Researcher: A tryptophan on a target loop stands out at this site, which also includes several aspartates and arginines. The target is a bacterial SnoaL-like domain-containing protein, possibly just one domain of it, with this sequence: MDYSAITHPVSRAAIEAWQKGDAKAWNALFAPNAQFFDDGNPRDLHRFSSEAIGHERFTSIDRVEDNGLSIYGHFHSDTWGDFRTYFKFHVNREGKIERLEIGQG

The starting design is an 89-residue minibinder: NIIIIKVKLGEDMEIVIFKSKYGTLYLFSRKRIEDGKEIVDNLLIIFDKNGKILLEKEFVEETEAVAFSIAKRVFLNYAEKLEEEEKNQ

The two are predicted to dock like this:
Amino acid sequence: MDYSAITHPVSRAAIEAWQKGDAKAWNALFAPNAQFFDDGNPRDLHRFSSEAIGHERFTSIDRVEDNGLSIYGHFHSDTWGDFRTYFKFHVNREGKIERLEIGQG
Amino acid sequence: NIIIIKVKLGEDMEIVIFKSKYGTLYLFSRKRIEDGKEIVDNLLIIFDKNGKILLEKEFVEETEAVAFSIAKRVFLNYAEKLEEEEKNQ
């Protein structure tokens, strides 16, 4: 999969880590108290990451917005099946992800 | 059209039903305490219009709101796929 459309280096690294199932690389990109929202509902980032990494992935990157920070595509979950999903990253001044928003989209 | 029905069963159990022309999703949720935190045990089942089980999964979430959000997302995706399949017949 070509990630060149994801123009922000942090969000690109995050998606690359996600797609490879690399939990260590993924977790290293986040600030210590990063917030996580699923369809606007607060959710536990570490539990989600531990359960989903290696088991859920984008099957296409259909659209990238917000200077490379918002990624939309088709998505597969080994548990839930296939659906359209977004990952929206918010990166702080230190270059760490301070908020992740996911949902249908 | 999608119909959503919620039924509370006592203080710690809930059934949510997502119903459409093409199928039905049941979400059975039970709240419990684990390590001083409230969590929610869930069973999700999807039937097509003929009563065939399309998906059956158990899962744990931190809140009923998150479990509901997952179920809604999954149901809308299944309803869309089943509608597309019917159009292609």

How do the two meet?

Modeller: Every structure and binding outcome here is a computed prediction, with nothing measured. The tryptophan is the target's Trp80, surrounded by Leu44, Lys57 and Phe59 from the binder's strands and Ile70 and Val74 from its helix. The binder's Arg73 pairs with the target's Asp38 and Asp39, while the binder's Glu61 and Glu62 pair with the target's Arg43 and Arg47, respectively.

Researcher: The first trial is Asp12→Asn, in a binder loop with no steady contact with the target. What happens?

Modeller: Predicted affinity is essentially unchanged. Asparagine makes no lasting contact either, so the charge here probably matters little. The starting sequence remains the working design.

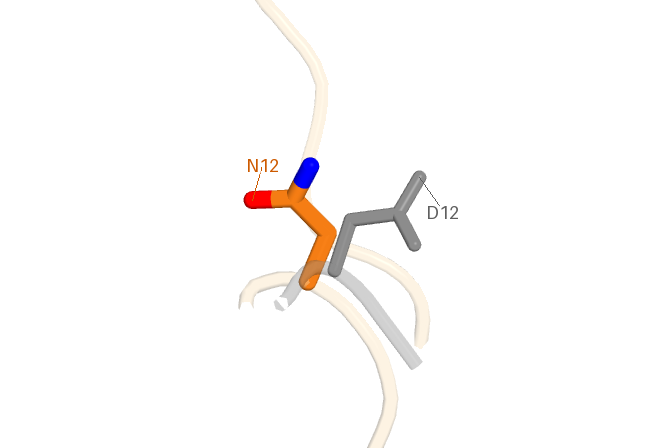
Asp12→Asn, with the old side chain gray and the new one orange; target residues, blue in close-ups, are too distant to be drawn here. Throughout, dashed lines are the polar contacts of just the one model drawn; the text counts only contacts that most of the models share.

Researcher: Asn77, on the binder's helix, hydrogen-bonds to the backbone of the target's Asp82 and touches its Phe83. What does Asn77→Ser do?

Modeller: It is predicted to stabilize the complex and joins the working design. Serine keeps the backbone bond. Elsewhere, the binder's Ala65 meets the target's Asn41, and the binder's Ser69 moves its hydrogen bond from the target's Asp39 to Asn41. A shorter side chain may let the helix settle more comfortably.

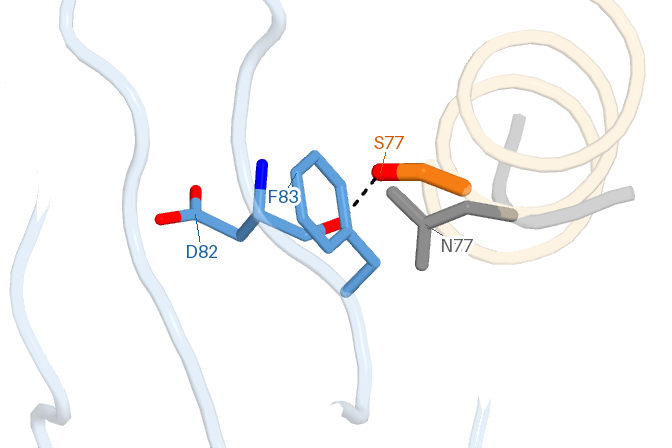
Asn77→Ser beside the target's Asp82 and Phe83.

Researcher: That same Ser69 on the helix still rests against Asp39 while bonding to Asn41. What about Ser69→Tyr?

Modeller: Predicted affinity decreases sharply, so serine stays. Tyrosine touches Asp39 but makes no bond to Asn41. Its ring is probably too bulky for this polar spot.

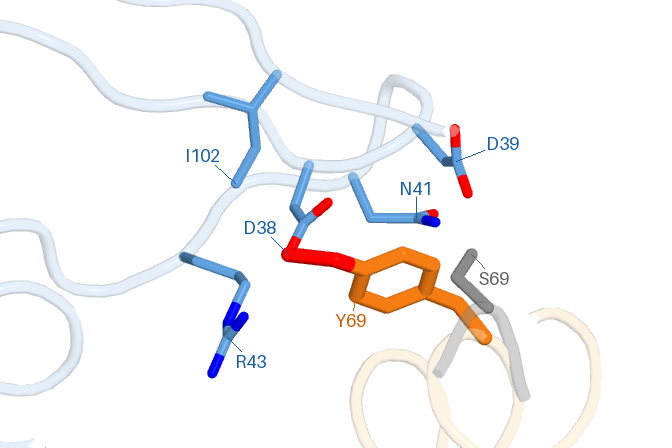
Ser69→Tyr among the target's Asp38, Asp39, Asn41 and Arg43.

Researcher: Lys57, on the binder's fifth strand, lies against the target's Thr79 and Trp80. How does Lys57→Thr fare?

Modeller: The mutation is predicted to destabilize the complex and is dropped. Threonine reaches Trp80 but not Thr79, and the binder's Ser69 no longer rests on the target's Asp39. Lysine's long hydrocarbon stem likely covers the tryptophan's loop better.

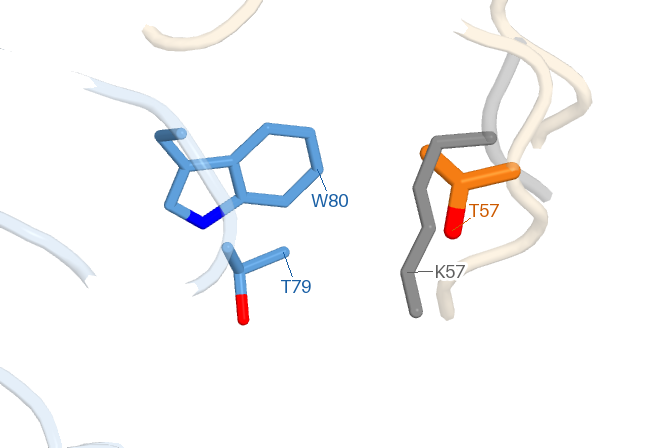
Lys57→Thr next to the target's Thr79 and Trp80.

Researcher: On the same strand, Leu55 only grazes those two target residues. What comes of Leu55→Phe?

Modeller: Predicted affinity increases, and the working design takes on Phe55. It makes real contact with Trp80, suggesting that the larger, flat side chain buries more of the tryptophan's ring.

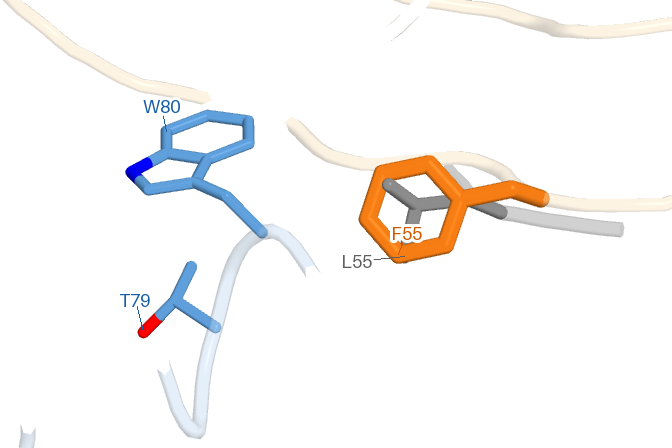
Leu55→Phe with the target's Thr79 and Trp80.

Researcher: The binder's helical Arg73 forms salt bridges with the target's Asp38 and Asp39, touches Phe83 and Gln104, and sits near the similarly charged Arg43. And Arg73→His?

Modeller: It is predicted to destabilize the complex greatly, so arginine is retained. Histidine hydrogen-bonds to Asp39 and touches Phe83, Gly103 and Gln104, but the salt bridges go, as does the one from the binder's Glu62 to the target's Arg47. The binder's Lys72 and Ser69 engage Asp39, apparently without making up for a long, positive side chain that spans the acidic pair.

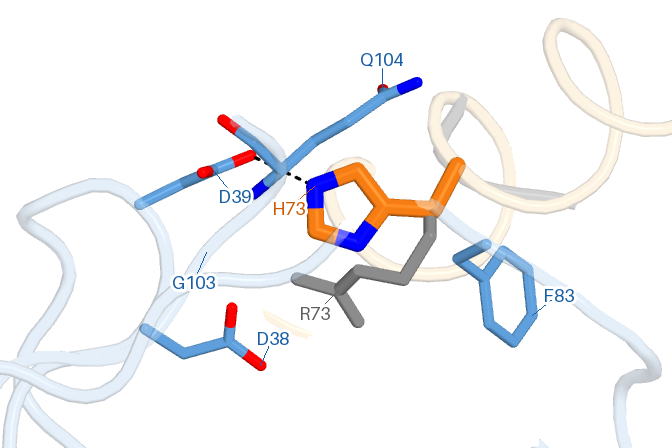
Arg73→His amid the target's Asp38, Asp39, Phe83, Gly103 and Gln104.

Researcher: Phe59, on the binder's fifth strand, leans on the target's Trp80. What is the effect of Phe59→Leu?

Modeller: Predicted affinity decreases, and Phe59 stays. Leucine still touches Trp80, while nearby polar contacts rearrange, with the target's Arg43 trading the binder's Glu61 for Glu62 as a salt bridge partner. An aromatic ring may fit the tryptophan better than a smaller, branched chain.

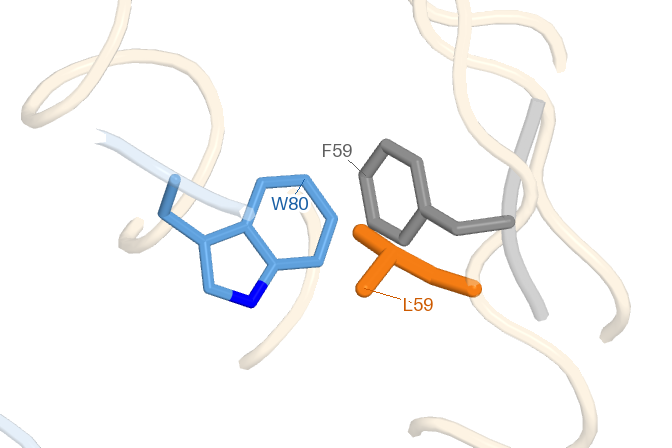
Phe59→Leu beside the target's Trp80.

Researcher: Ala65, on the binder's helix, touches the target's Asn41. Does Ala65→Gly change anything?

Modeller: Predicted affinity holds about level, and the working design keeps alanine. Glycine hydrogen-bonds to Asn41 through its backbone, while the binder's Glu62 loses its bond to the target's Asp44 and the binder's Arg73 leaves the target's Gln104. Gains and losses may cancel.

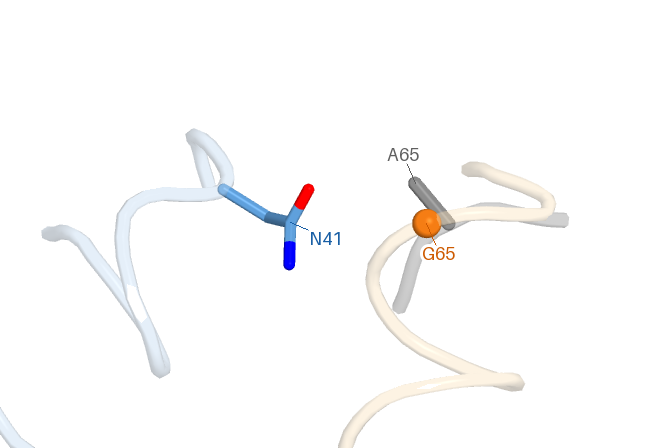
Ala65→Gly near the target's Asn41.

Researcher: Further along that helix, Ile70 sits against the target's Trp80. What follows from Ile70→Ala?

Modeller: A large decrease in predicted affinity, so the mutation is discarded. Alanine has no steady contact with the target and probably leaves a hollow beside the tryptophan.

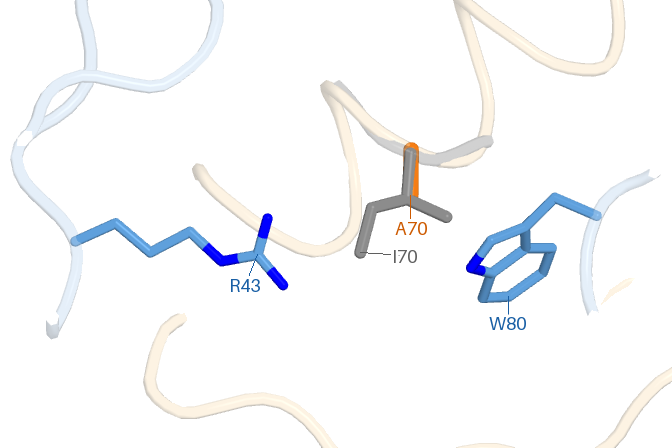
Ile70→Ala with the target's Arg43 and Trp80.

Researcher: And Ile70→Tyr, replacing the same contact with Trp80?

Modeller: That is predicted to destabilize the complex too, though less severely, and isoleucine remains. Tyrosine touches the target's Trp80 and Arg43 and hydrogen-bonds to the latter, but the binder's Phe55 loses Trp80. Together, these trials suggest that the position needs enough hydrophobic bulk to fill the space without displacing its neighbours.

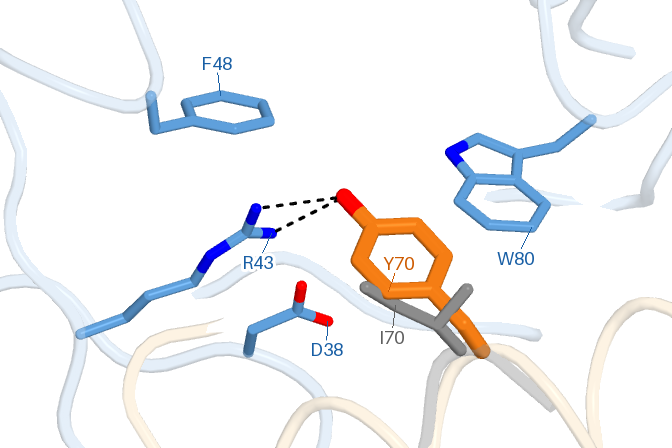
Ile70→Tyr among the target's Asp38, Arg43, Phe48 and Trp80.

Researcher: In the working design, Ser77 bonds to the backbone of the target's Asp82 and touches Phe83. How does Ser77→Arg compare?

Modeller: Predicted affinity decreases, so serine is kept. Arginine bonds to the backbone of the target's Trp80 instead and lies along Gly81 and Asp82, while the binder's Ala65 and Ser69 lose the target's Asn41. Since asparagine also trails serine, small size seems to suit this position.

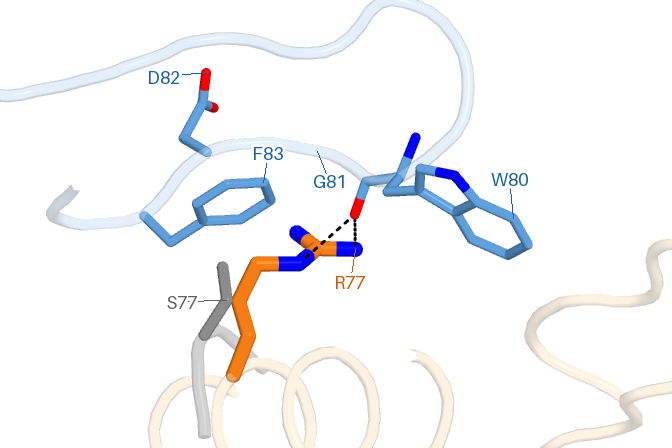
Ser77→Arg alongside the target's Trp80, Gly81, Asp82 and Phe83.

Researcher: Its helix neighbour Leu76 just brushes the target's Gln104. What about Leu76→Phe?

Modeller: The complex is predicted to be about as stable as before, and leucine stays. Phenylalanine also only skims Gln104, which the binder's Arg73 stops touching. The position is probably too peripheral for a ring to add much.

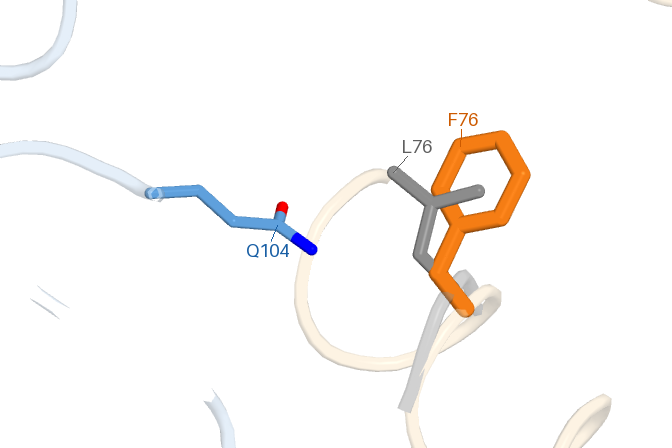
Leu76→Phe near the target's Gln104.

Researcher: Back to the binder's Ser69, which touches the target's Asp39 and bonds to Asn41. What does Ser69→Lys give?

Modeller: It is predicted to destabilize the complex and is not carried forward. Lysine touches Asp39 without forming a salt bridge, and the Asn41 bond disappears. The binder's Val60 and Glu61 also lose the target's Arg47. As with tyrosine, a large side chain seems a poor substitute for a compact hydroxyl.

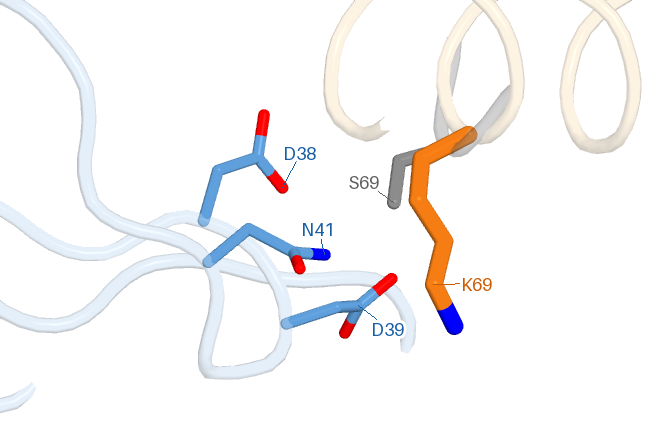
Ser69→Lys beside the target's Asp38, Asp39 and Asn41.

Researcher: Glu61, on the binder's fifth strand, now forms salt bridges with the target's Arg43 and Arg47 and lies near its Glu51. What happens with Glu61→Val?

Modeller: Predicted affinity increases, and Val61 enters the working design. Valine gives up those salt bridges and hardly reaches Arg43. The binder's Ser69 gains a hydrogen bond to the target's Asp39, but other contacts vanish, so contacts alone do not explain the gain. Relief of repulsion from Glu51, or valine's preference for strands, may contribute.

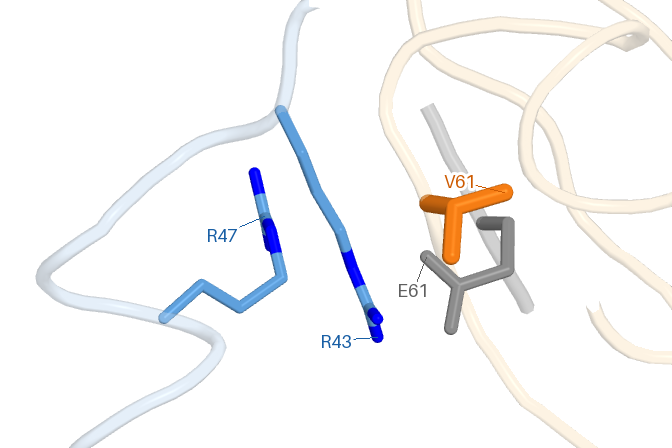
Glu61→Val with the target's Arg43 and Arg47.

Researcher: The binder's Arg73 still bridges the target's Asp38 and Asp39 and touches Phe83. How does Arg73→Phe turn out?

Modeller: Predicted affinity decreases steeply, and arginine stays. The ring contacts the target's Asp39, Phe83 and Gln104 but cannot pair with a charge, and the binder's Lys72 again takes up Asp39. Both replacements keep touching the target, so arginine's charge and reach are the likely essentials.

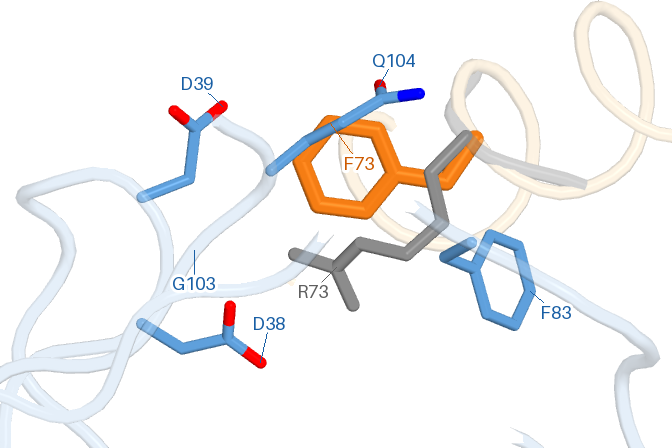
Arg73→Phe amid the target's Asp38, Asp39, Phe83, Gly103 and Gln104.

Researcher: The binder's Val61 makes only glancing contact with the target's Arg43. What about Val61→Asp?

Modeller: The mutation is predicted to destabilize the complex, so valine remains. Aspartate does form a salt bridge with Arg43, yet like glutamate it trails valine. Perhaps an acid here sheds water at too high a cost, or supports the strand less well.

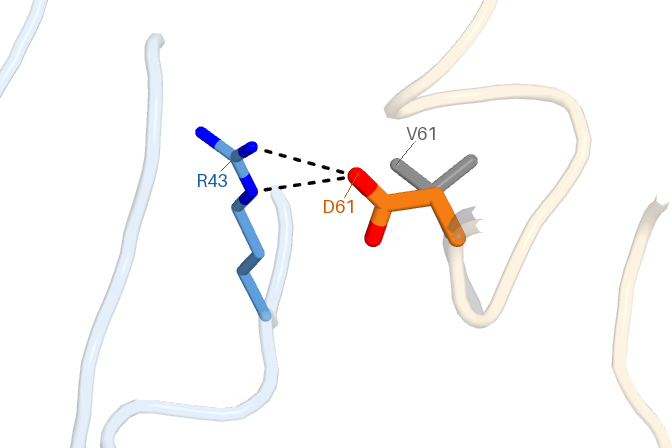
Val61→Asp next to the target's Arg43.

Researcher: Which design comes out best overall?

Modeller: The one carrying Leu55→Phe, Glu61→Val and Asn77→Ser. Its predicted affinity is far above that of the start, and its interface is modelled with confidence. Its sequence is: NIIIIKVKLGEDMEIVIFKSKYGTLYLFSRKRIEDGKEIVDNLLIIFDKNGKILFEKEFVVETEAVAFSIAKRVFLSYAEKLEEEEKNQ

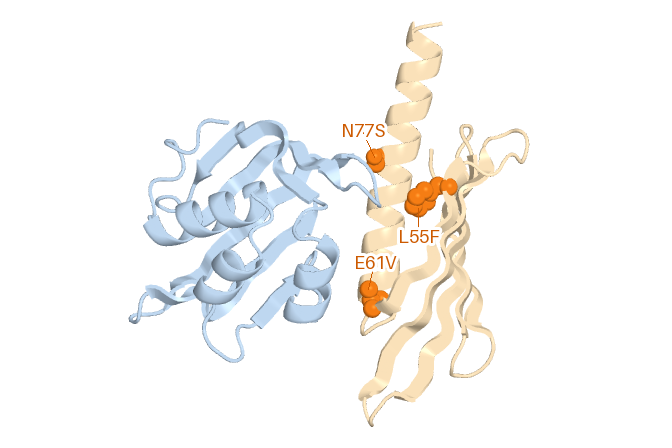
The final complex, with the target pale blue, the binder pale orange and the side chains that differ from the start as orange spheres.

Researcher: So what does this target want from a binder?

Modeller: The predictions favor a close hydrophobic enclosure of the target's Trp80. On the binder, that means aromatic rings at 55 and 59, a long side chain such as lysine at 57, and a medium-sized hydrophobic one such as isoleucine at 70. They also strongly favor arginine at 73, facing the target's Asp38 and Asp39. Small, hydrogen-bonding serines suit binder positions 69 and 77, and valine suits 61 better than either acid. The binder's Glu62, Val66 and Val74 also touch the target, but no trial tests them.

The changes to avoid are removing the positive charge at 73, shrinking or greatly enlarging 70, shortening 57, dropping the ring at 59, and putting large side chains at 69 or 77. The mutations tried at 12, 65 and 76 make little predicted difference. An extra salt bridge or hydrogen bond does not by itself raise predicted affinity, as positions 61 and 70 show.